# Shaping a Minibinder for a Plasmid Stabilization Protein

How can a small protein cover a surface where greasy and charged groups lie side by side? This site on a plasmid stabilization system protein from Verrucomicrobiota mixes aromatic and aliphatic side chains with acidic and basic ones, mostly on helices. A binder must fit these shapes while paying for any water it strips from the charges.

Target sequence: MIRELLRSDYFAADFEIAYAWYWRTAGESIARRYLEAVIRSVESLQRIPGQGRPRYFSHPELADIRSWRVAPPFDAHLVFYRCSENAVLLFRLLHGRRNLPSRLLEPPSAD

Starting binder, 93 residues: NKEEKIREYLEWLENQPLDKFTSKEAIAAAEELVKIGKEQGLSFAEFADAVMRIAAEVKERLRERFGGREYKGLAYGLANIAFQALLLFYRAQ

Here is the predicted structure of the unmutated complex.
């Protein structure tokens, strides 16, 4: 239902930060594989939006959110999204670590 | 070289109100990037590397020109256009 351009912008910024990190730490080839894995994962969600795991965070702004692991070997990264009859709304792309609810609500950070 | 027109277009976007683009304008910008990449014969890997690297250069210049809150809006707009272009190019190959 809602396509949040700012939340979609947050997803794109999250991706850029992770891509730059892989480039710096592991080189162009691994960064490109991460990029391709993220794209394939997003395409899979567009085909089968219900496949992601429902998440039950208490914060009201995180209601009805689902998560989906990026394709291996990058499956430590999670795509957070909502789906409606008319849309898949990509919110965030985050490494699966502690404090997910607060990190989901914070703007993307280069650090 | 094969990525020079990608650079020219992203540098043109650098001077646009990226934080105020409508969804239609953002998609149109992404479509233009894809069109340029295909006309220049770039593979997806070449296109993605060029777009991401040059967009990062643009974002650094925007950070220097605008600072704080205005910079964030522009950077998010550019990142969104870049990702949309990668997705569209990937689908078109």
């Amino acid at each position: 239902m809602i396509r949040e351009l700012l939340r979609s912008d947050y997803f794109a910024a999250d991706f850029e930060i992770a891509y730059a990190w892989y480039w710096r730490t592991a080189g162009e080839s691994i960064a490109r594989r991460y990029l391709e894995a993220v794209i394939r994962s997003v395409e899979s969600l567009q085909r089968i939006p219900g496949q992601g795991r429902p998440r039950y965070f208490s914060h009201p702004e995180l209601a009805d959110i689902r998560s989906w692991r990026v394709a291996p070997p990058f499956d430590a990264h999670l795509v957070f999204y909502r789906c409606s009859e008319n849309a898949v709304l990509l919110f965030r792309l985050l490494h699966g670590r502690r404090n997910l609810p607060s990190r989901l609500l914070e703007p993307p950070s280069a650090d | 070289n094969k990525e020079e027109k990608i650079r020219e277009y992203l540098e043109w976007l650098e001077n646009q109100p990226l934080d105020k683009f409508t969804s239609k304008e953002a998609i149109a910008a992404a479509e233009e990037l894809v069109k340029i990449g295909k006309e220049q014969g770039l593979s997806f890997a070449e296109f993605a590397d060029a777009v991401m690297r040059i967009a990062a250069e643009v974002k650094e210049r925007l950070r220097e020109r605008f600072g704080g809150r205005e910079y964030k809006g522009l950077a998010y707009g550019l990142a969104n256009i870049a990702f949309q272009a990668l997705l569209l190019f990937y689908r078109a190959q």

All structures here are computed, and each effect on binding comes from a calculated interface score rather than a measurement. Each step makes one swap in the binder and is compared with the reference, the best design so far, which is initially the starting binder.

## Step 1: R91Y

Binder Arg91, on helix 4, forms a salt bridge with target Glu43 and a hydrogen bond with target Gln46. What does tyrosine do in its place?

Result: Predicted binding is essentially unchanged, and the reference stays. Tyr91 rests against Glu43 and keeps the bond to Gln46, which may make up for the missing charge pair.

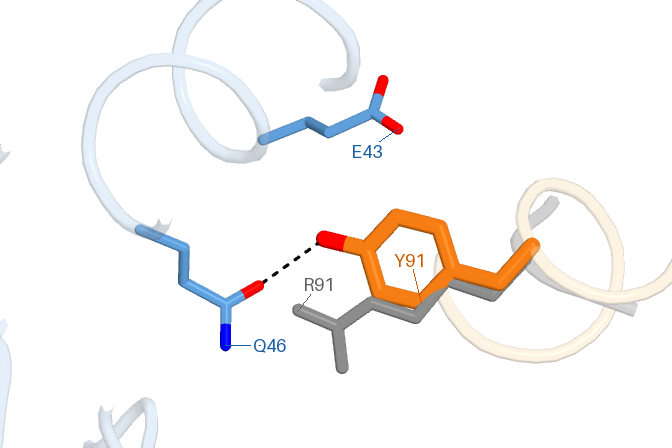
R91Y beside target Glu43 and Gln46, with the old side chain in gray, the new one in orange and target residues in blue. Each close-up shows one of several predicted models, with close polar atoms joined by dashes; the description keeps to bonds found in a majority of the models.

## Step 2: F83T

Binder Phe83, on helix 4, nestles among target Phe11, Phe15, Val38 and Ile39. How does threonine compare?

Result: The variant is inferior by the score. Thr83 touches target Ala12 and Phe15 and hydrogen-bonds to the Ala12 backbone, but the ring's other contacts disappear and the binder shifts. Threonine is probably too small and polar for this hydrophobic patch.

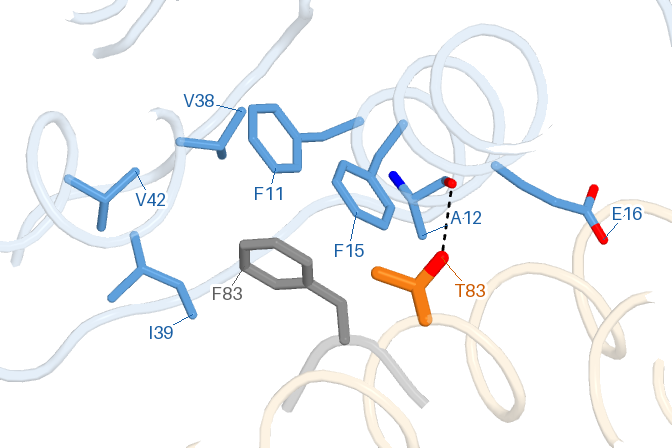
F83T with target Phe11, Ala12, Phe15, Val38 and Ile39.

## Step 3: M52V

On binder helix 3, Met52 lies across target Phe15, Glu16 and Tyr19. What happens when it becomes valine?

Result: Predicted binding is greatly reduced. Val52 reaches only Tyr19, suggesting that a short, branched side chain cannot span the surface methionine covers.

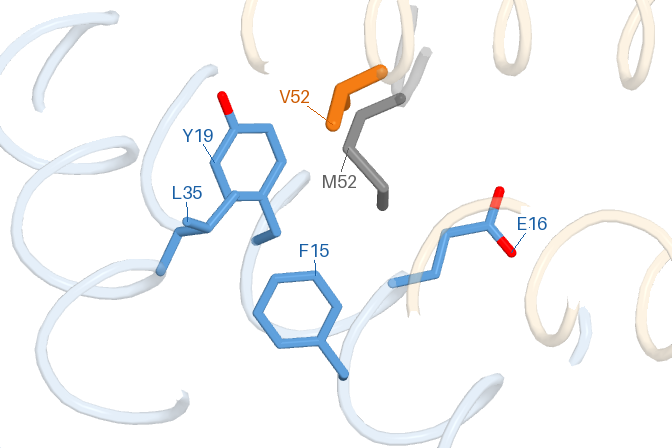
M52V with target Phe15, Glu16, Tyr19 and Leu35.

## Step 4: Y71F

Binder Tyr71, on helix 4, makes no lasting contact with the target. What follows from removing its hydroxyl?

Result: Predicted binding is improved, and Y71F enters the reference. Phe71 meets Ala110 in the target's C-terminal tail. Binder Lys59 and Tyr76 gain hydrogen bonds to the backbone of target Ala110 and Pro108, respectively, and binder Arg63 touches target Asp111. The less polar ring may help the tail settle, outweighing a lost hydrogen bond between binder Asn80 and target Asp9.

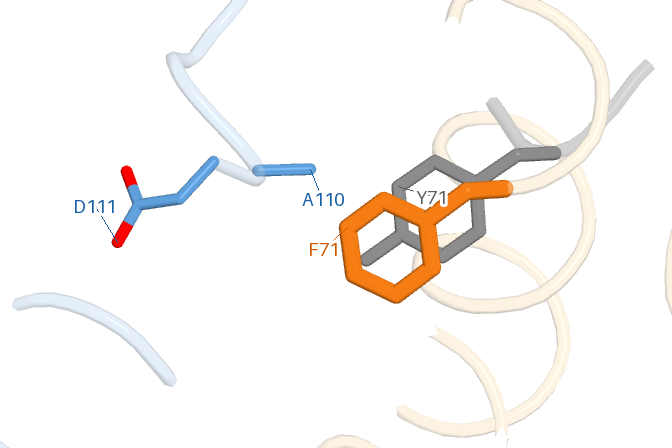
Y71F with target Ala110 and Asp111.

## Step 5: A75P

Binder Ala75, within helix 4, only grazes target Ala110. How does proline fare here?

Result: It is far inferior by the score. Pro75 has no stable target contact, and the tail interactions just gained by binder Lys59, Arg63 and Tyr76 vanish, although binder Asn80 regains its bond. Proline lacks the amide hydrogen a helix uses, so it probably distorts this region.

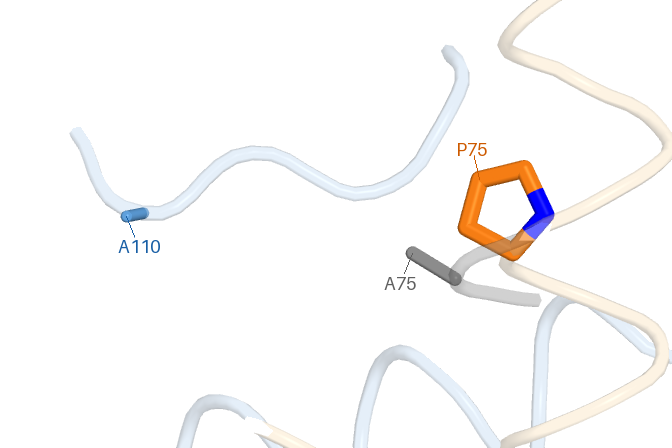
A75P with target Ala110.

## Step 6: M52L

Binder Met52 still touches target Phe15, Glu16 and Tyr19. What is the effect of leucine, a hydrophobic residue of similar size?

Result: Predicted binding is sharply reduced. Leu52 keeps only Tyr19. Similar volume is apparently not enough, and the reach of methionine's flexible, unbranched chain may be what counts.

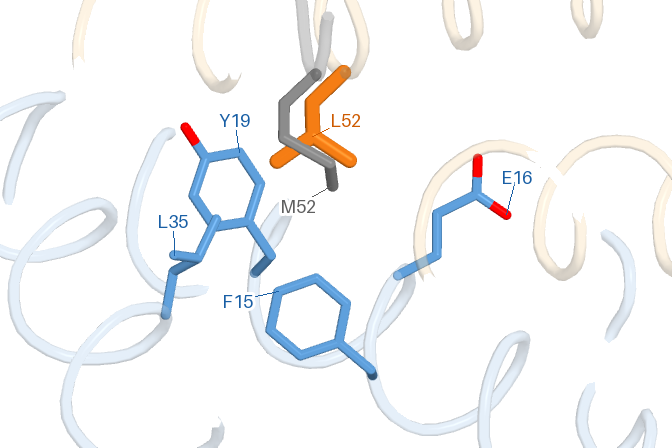
M52L with target Phe15, Glu16, Tyr19 and Leu35.

## Step 7: A26K

Ala26, on binder helix 2, has no consistent partner on the target. What does a long, positively charged side chain do here?

Result: The design is superior by the score and becomes the reference, carrying Y71F+A26K. Lys26 forms a salt bridge with target Asp9, and binder Asn80 recovers its hydrogen bond to that residue. Lysine likely helps by reaching a charge that alanine cannot.

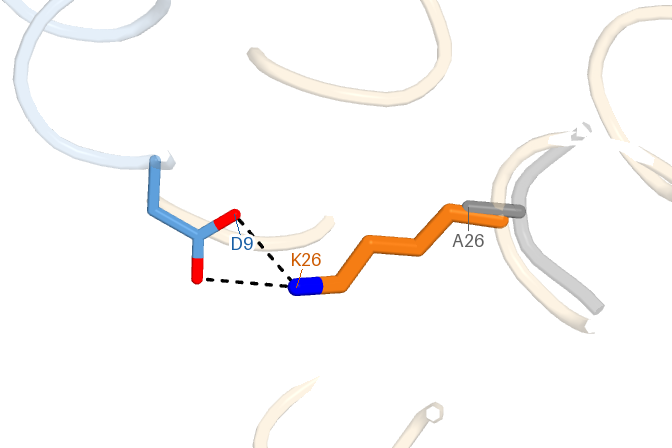
A26K with target Asp9.

## Step 8: F83D

In this reference, binder Phe83 contacts target Arg7, Phe11, Phe15 and Val38. How does aspartate compare?

Result: Predicted binding is reduced. Asp83 forms a salt bridge with Arg7 and touches target Ala12, but leaves the ring's hydrophobic partners behind. As with threonine, a new polar bond seems not to repay the lost nonpolar contact.

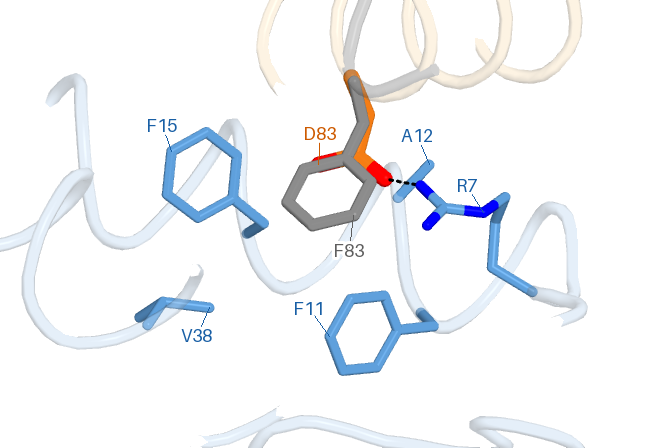
F83D with target Arg7, Phe11, Ala12, Phe15 and Val38.

## Step 9: K59I

Binder Lys59, on helix 3, pairs with the charge of target Glu16 and hydrogen-bonds to the backbone of target Ala110. What happens with isoleucine?

Result: By the score, the swap is inferior. Ile59 touches Glu16 but can form neither polar interaction. That loss probably outweighs a new salt bridge between binder Asp49 and target Arg32.

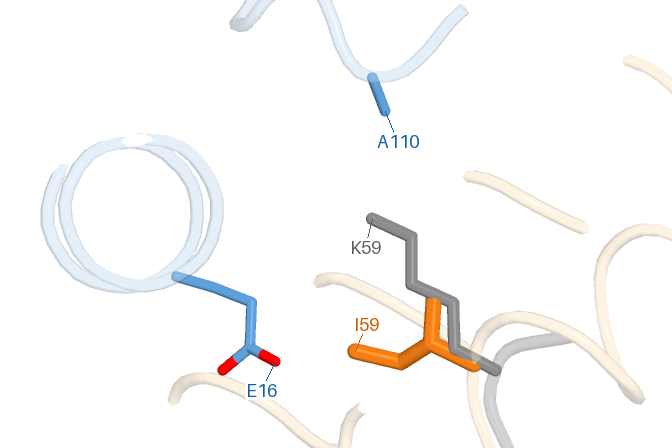
K59I with target Glu16 and Ala110.

## Step 10: M52F

The target neighbors of binder Met52 are Glu16 and the aromatic Phe15 and Tyr19. How does a phenylalanine ring fare among them?

Result: Predicted binding is reduced. Phe52 contacts Tyr19 alone, so the rigid ring apparently cannot follow methionine's path toward Phe15.

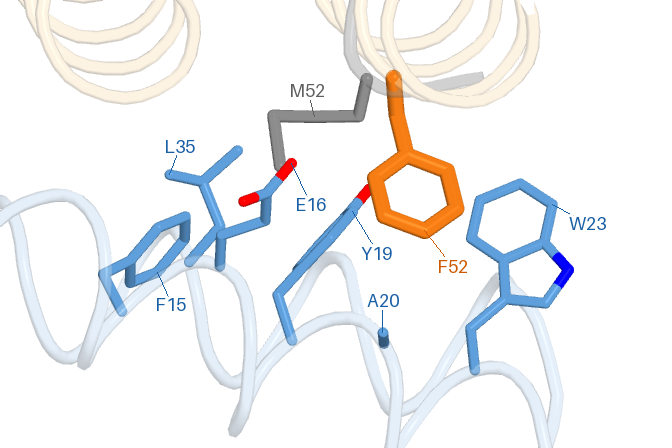
M52F with target Phe15, Glu16, Tyr19 and Trp23.

## Step 11: A79K

Binder Ala79, on helix 4, sits against target Ala12, a helical turn from target Glu16. What does lysine do here?

Result: The variant is far inferior by the score. Lys79 keeps Ala12 and adds contact with target Ala13, a salt bridge to Glu16 and a hydrogen bond to the backbone of target Ala110. These gains do not explain the drop; crowding or the cost of burying a charge might.

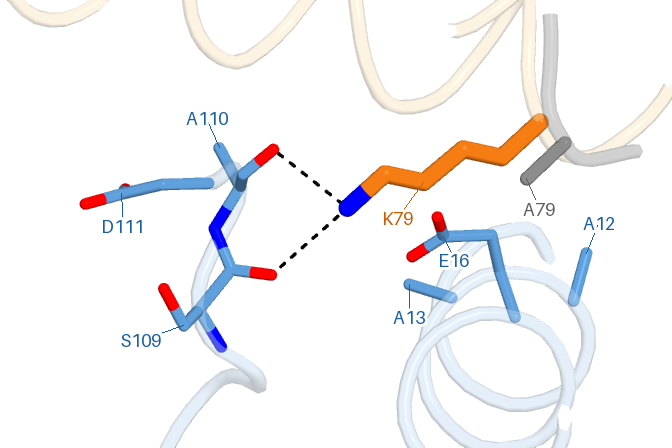
A79K with target Ala12, Ala13, Glu16 and Ala110.

## Step 12: L86K

On binder helix 4, Leu86 leans on target Phe15 and Leu35. What follows when lysine replaces it?

Result: Predicted binding is about unchanged, so the reference keeps leucine. Lys86 touches target Tyr19 and Leu35 and forms a salt bridge with target Glu16. Meanwhile, binder Lys59 loses its own bridge to Glu16, and binder Met52 trades target Phe15 and Glu16 for Trp23. Gains and losses appear to cancel.

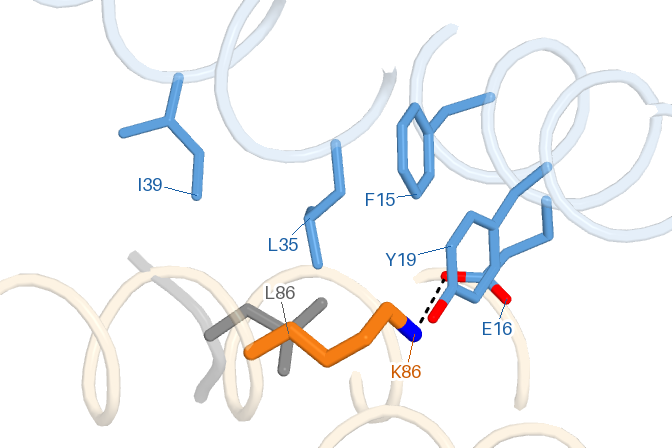
L86K with target Phe15, Glu16, Tyr19 and Leu35.

## Step 13: Q84Y

Binder Gln84, on helix 4, lies along target Arg7 and hydrogen-bonds to it. How does tyrosine compare?

Result: The designs are roughly level by the score, and the reference stands. Tyr84 loses the hydrogen bond but stays against Arg7, where its broad ring may compensate.

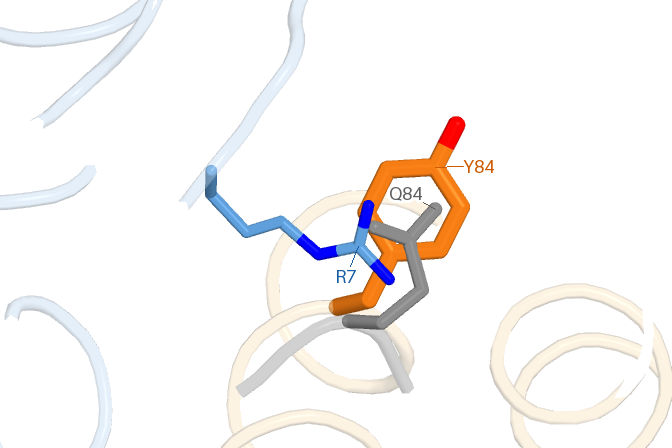
Q84Y with target Arg7.

## Step 14: M52Y

Binder Met52 spans target Phe15, Glu16 and Tyr19. What happens with tyrosine, a ring bearing a hydroxyl?

Result: Predicted binding is greatly reduced. Tyr52 touches Glu16 and Tyr19 but misses Phe15, as valine, leucine and phenylalanine do. This shared loss suggests that methionine's fit against Phe15 is part of its advantage.

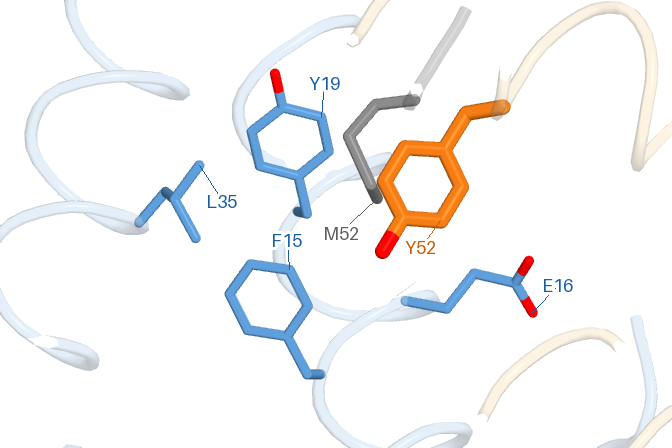
M52Y with target Phe15, Glu16, Tyr19 and Leu35.

## Step 15: N80H

Binder Asn80, on helix 4, hydrogen-bonds to target Arg7 and Asp9. What is the effect of histidine?

Result: Predicted binding is effectively unchanged, and asparagine stays. His80 touches target Ser8 and Asp9 without those bonds, and binder Lys26 loses its salt bridge. New nonpolar contacts, including those of binder Phe83 and Leu87 with target Ile39, may balance the loss.

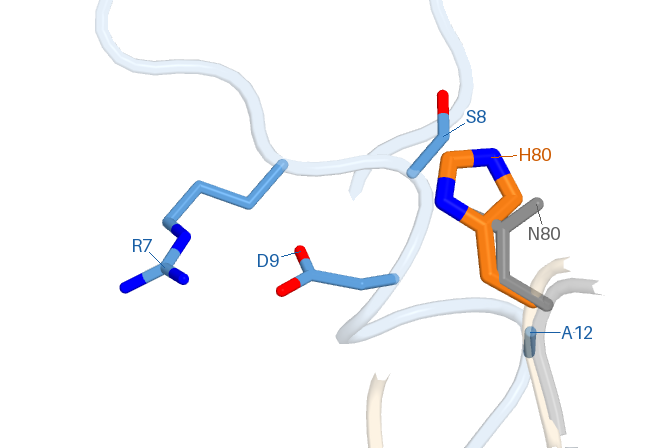
N80H with target Arg7, Ser8, Asp9 and Ala12.

## Step 16: A79V

The methyl group of binder Ala79 meets target Ala12. How does valine, somewhat larger and still nonpolar, fare?

Result: It is inferior by the score. Val79 also reaches target Ala13 and Glu16, but binder Arg63 and Tyr76 lose their hydrogen bonds to the backbone of the target's tail. The added bulk may nudge the tail out of position.

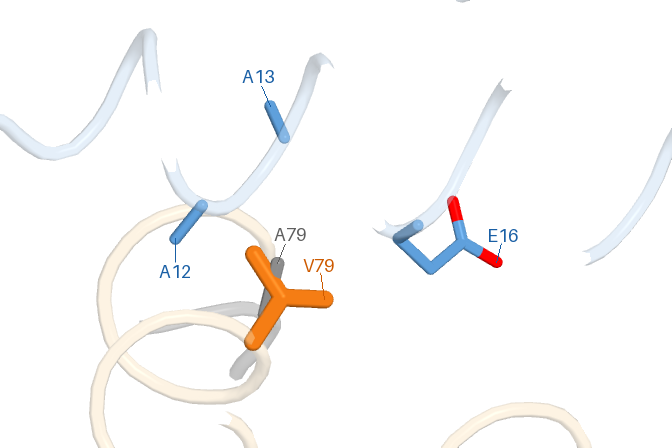
A79V with target Ala12, Ala13 and Glu16.

## Step 17: A79M

Binder Ala79 remains against target Ala12. What does a flexible, unbranched methionine do there?

Result: Predicted binding is reduced. Met79 touches target Ala12 and Glu16, and the same tail bonds disappear as with valine. With lysine, valine and methionine all inferior, limited space is the likeliest common cause.

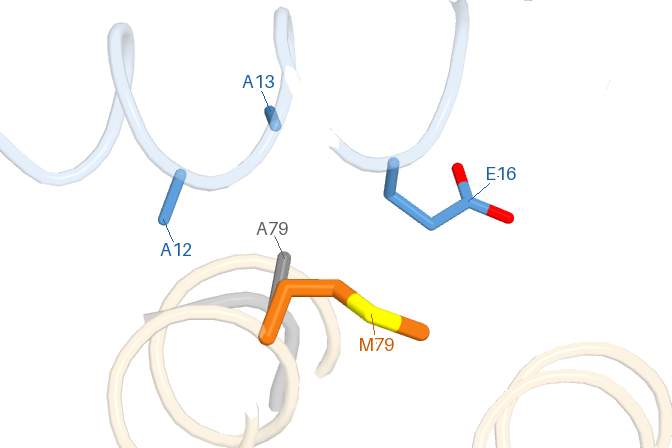
A79M with target Ala12, Ala13 and Glu16.

## Step 18: I27N

Ile27, on binder helix 2, just brushes target Arg7. What happens when it becomes asparagine?

Result: Predicted binding is improved, and I27N joins the reference. Asn27 hydrogen-bonds to Arg7, although binder Phe83 loses contact with target Val38, and binder Tyr90 with target Glu43. An amide probably suits arginine's charged tip better than a hydrocarbon does.

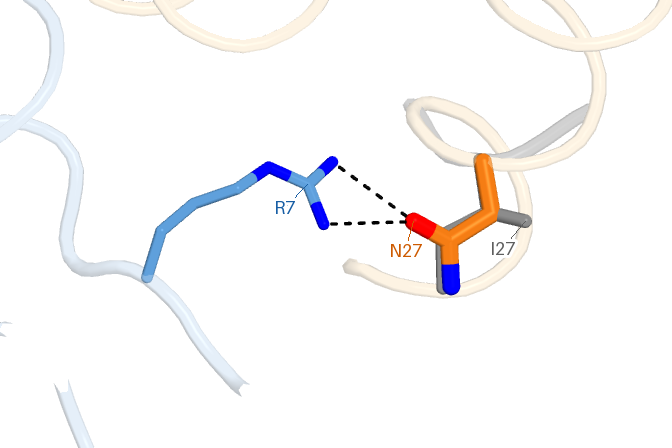
I27N with target Arg7.

## The final design

The best design of the series carries Y71F+A26K+I27N. It is far superior to the start by the score, and its interface is predicted with confidence.

Final sequence: NKEEKIREYLEWLENQPLDKFTSKEKNAAAEELVKIGKEQGLSFAEFADAVMRIAAEVKERLRERFGGREFKGLAYGLANIAFQALLLFYRAQ

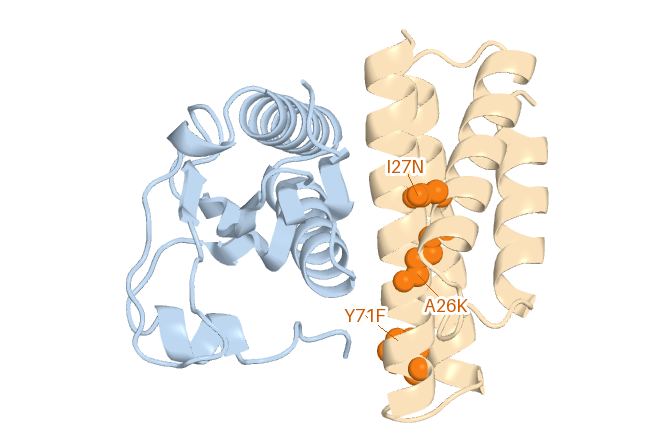
The whole final complex, with the target in pale blue, the binder in pale orange and the side chains changed by Y71F+A26K+I27N as orange spheres.

## What this target wants from a binder

The predictions favor a closely fitted hydrophobic center on binder helices 3 and 4. Flexible Met52 spans target Phe15, Glu16 and Tyr19, aromatic Phe83 covers target Phe11 and Phe15, and small Ala79 fits against target Ala12.

Around that center, they favor matched polar partners: binder Lys59 for target Glu16, binder Lys26 for target Asp9, and binder Asn27 for target Arg7. At the target's tail they prefer phenylalanine to tyrosine at binder position 71, with binder Arg63 and Tyr76 bonding to the tail's backbone. Every improvement comes from a position that previously had little or no target contact. Binder positions 80, 84, 86 and 91 each tolerate the one alternative tried, without gain.

The predictions disfavor branched or aromatic residues at binder position 52, small polar ones at 83, added bulk at 79, isoleucine in place of the charge at 59, and proline at 75. A new salt bridge alone does not ensure better predicted binding: it seems to help when the existing fit is preserved.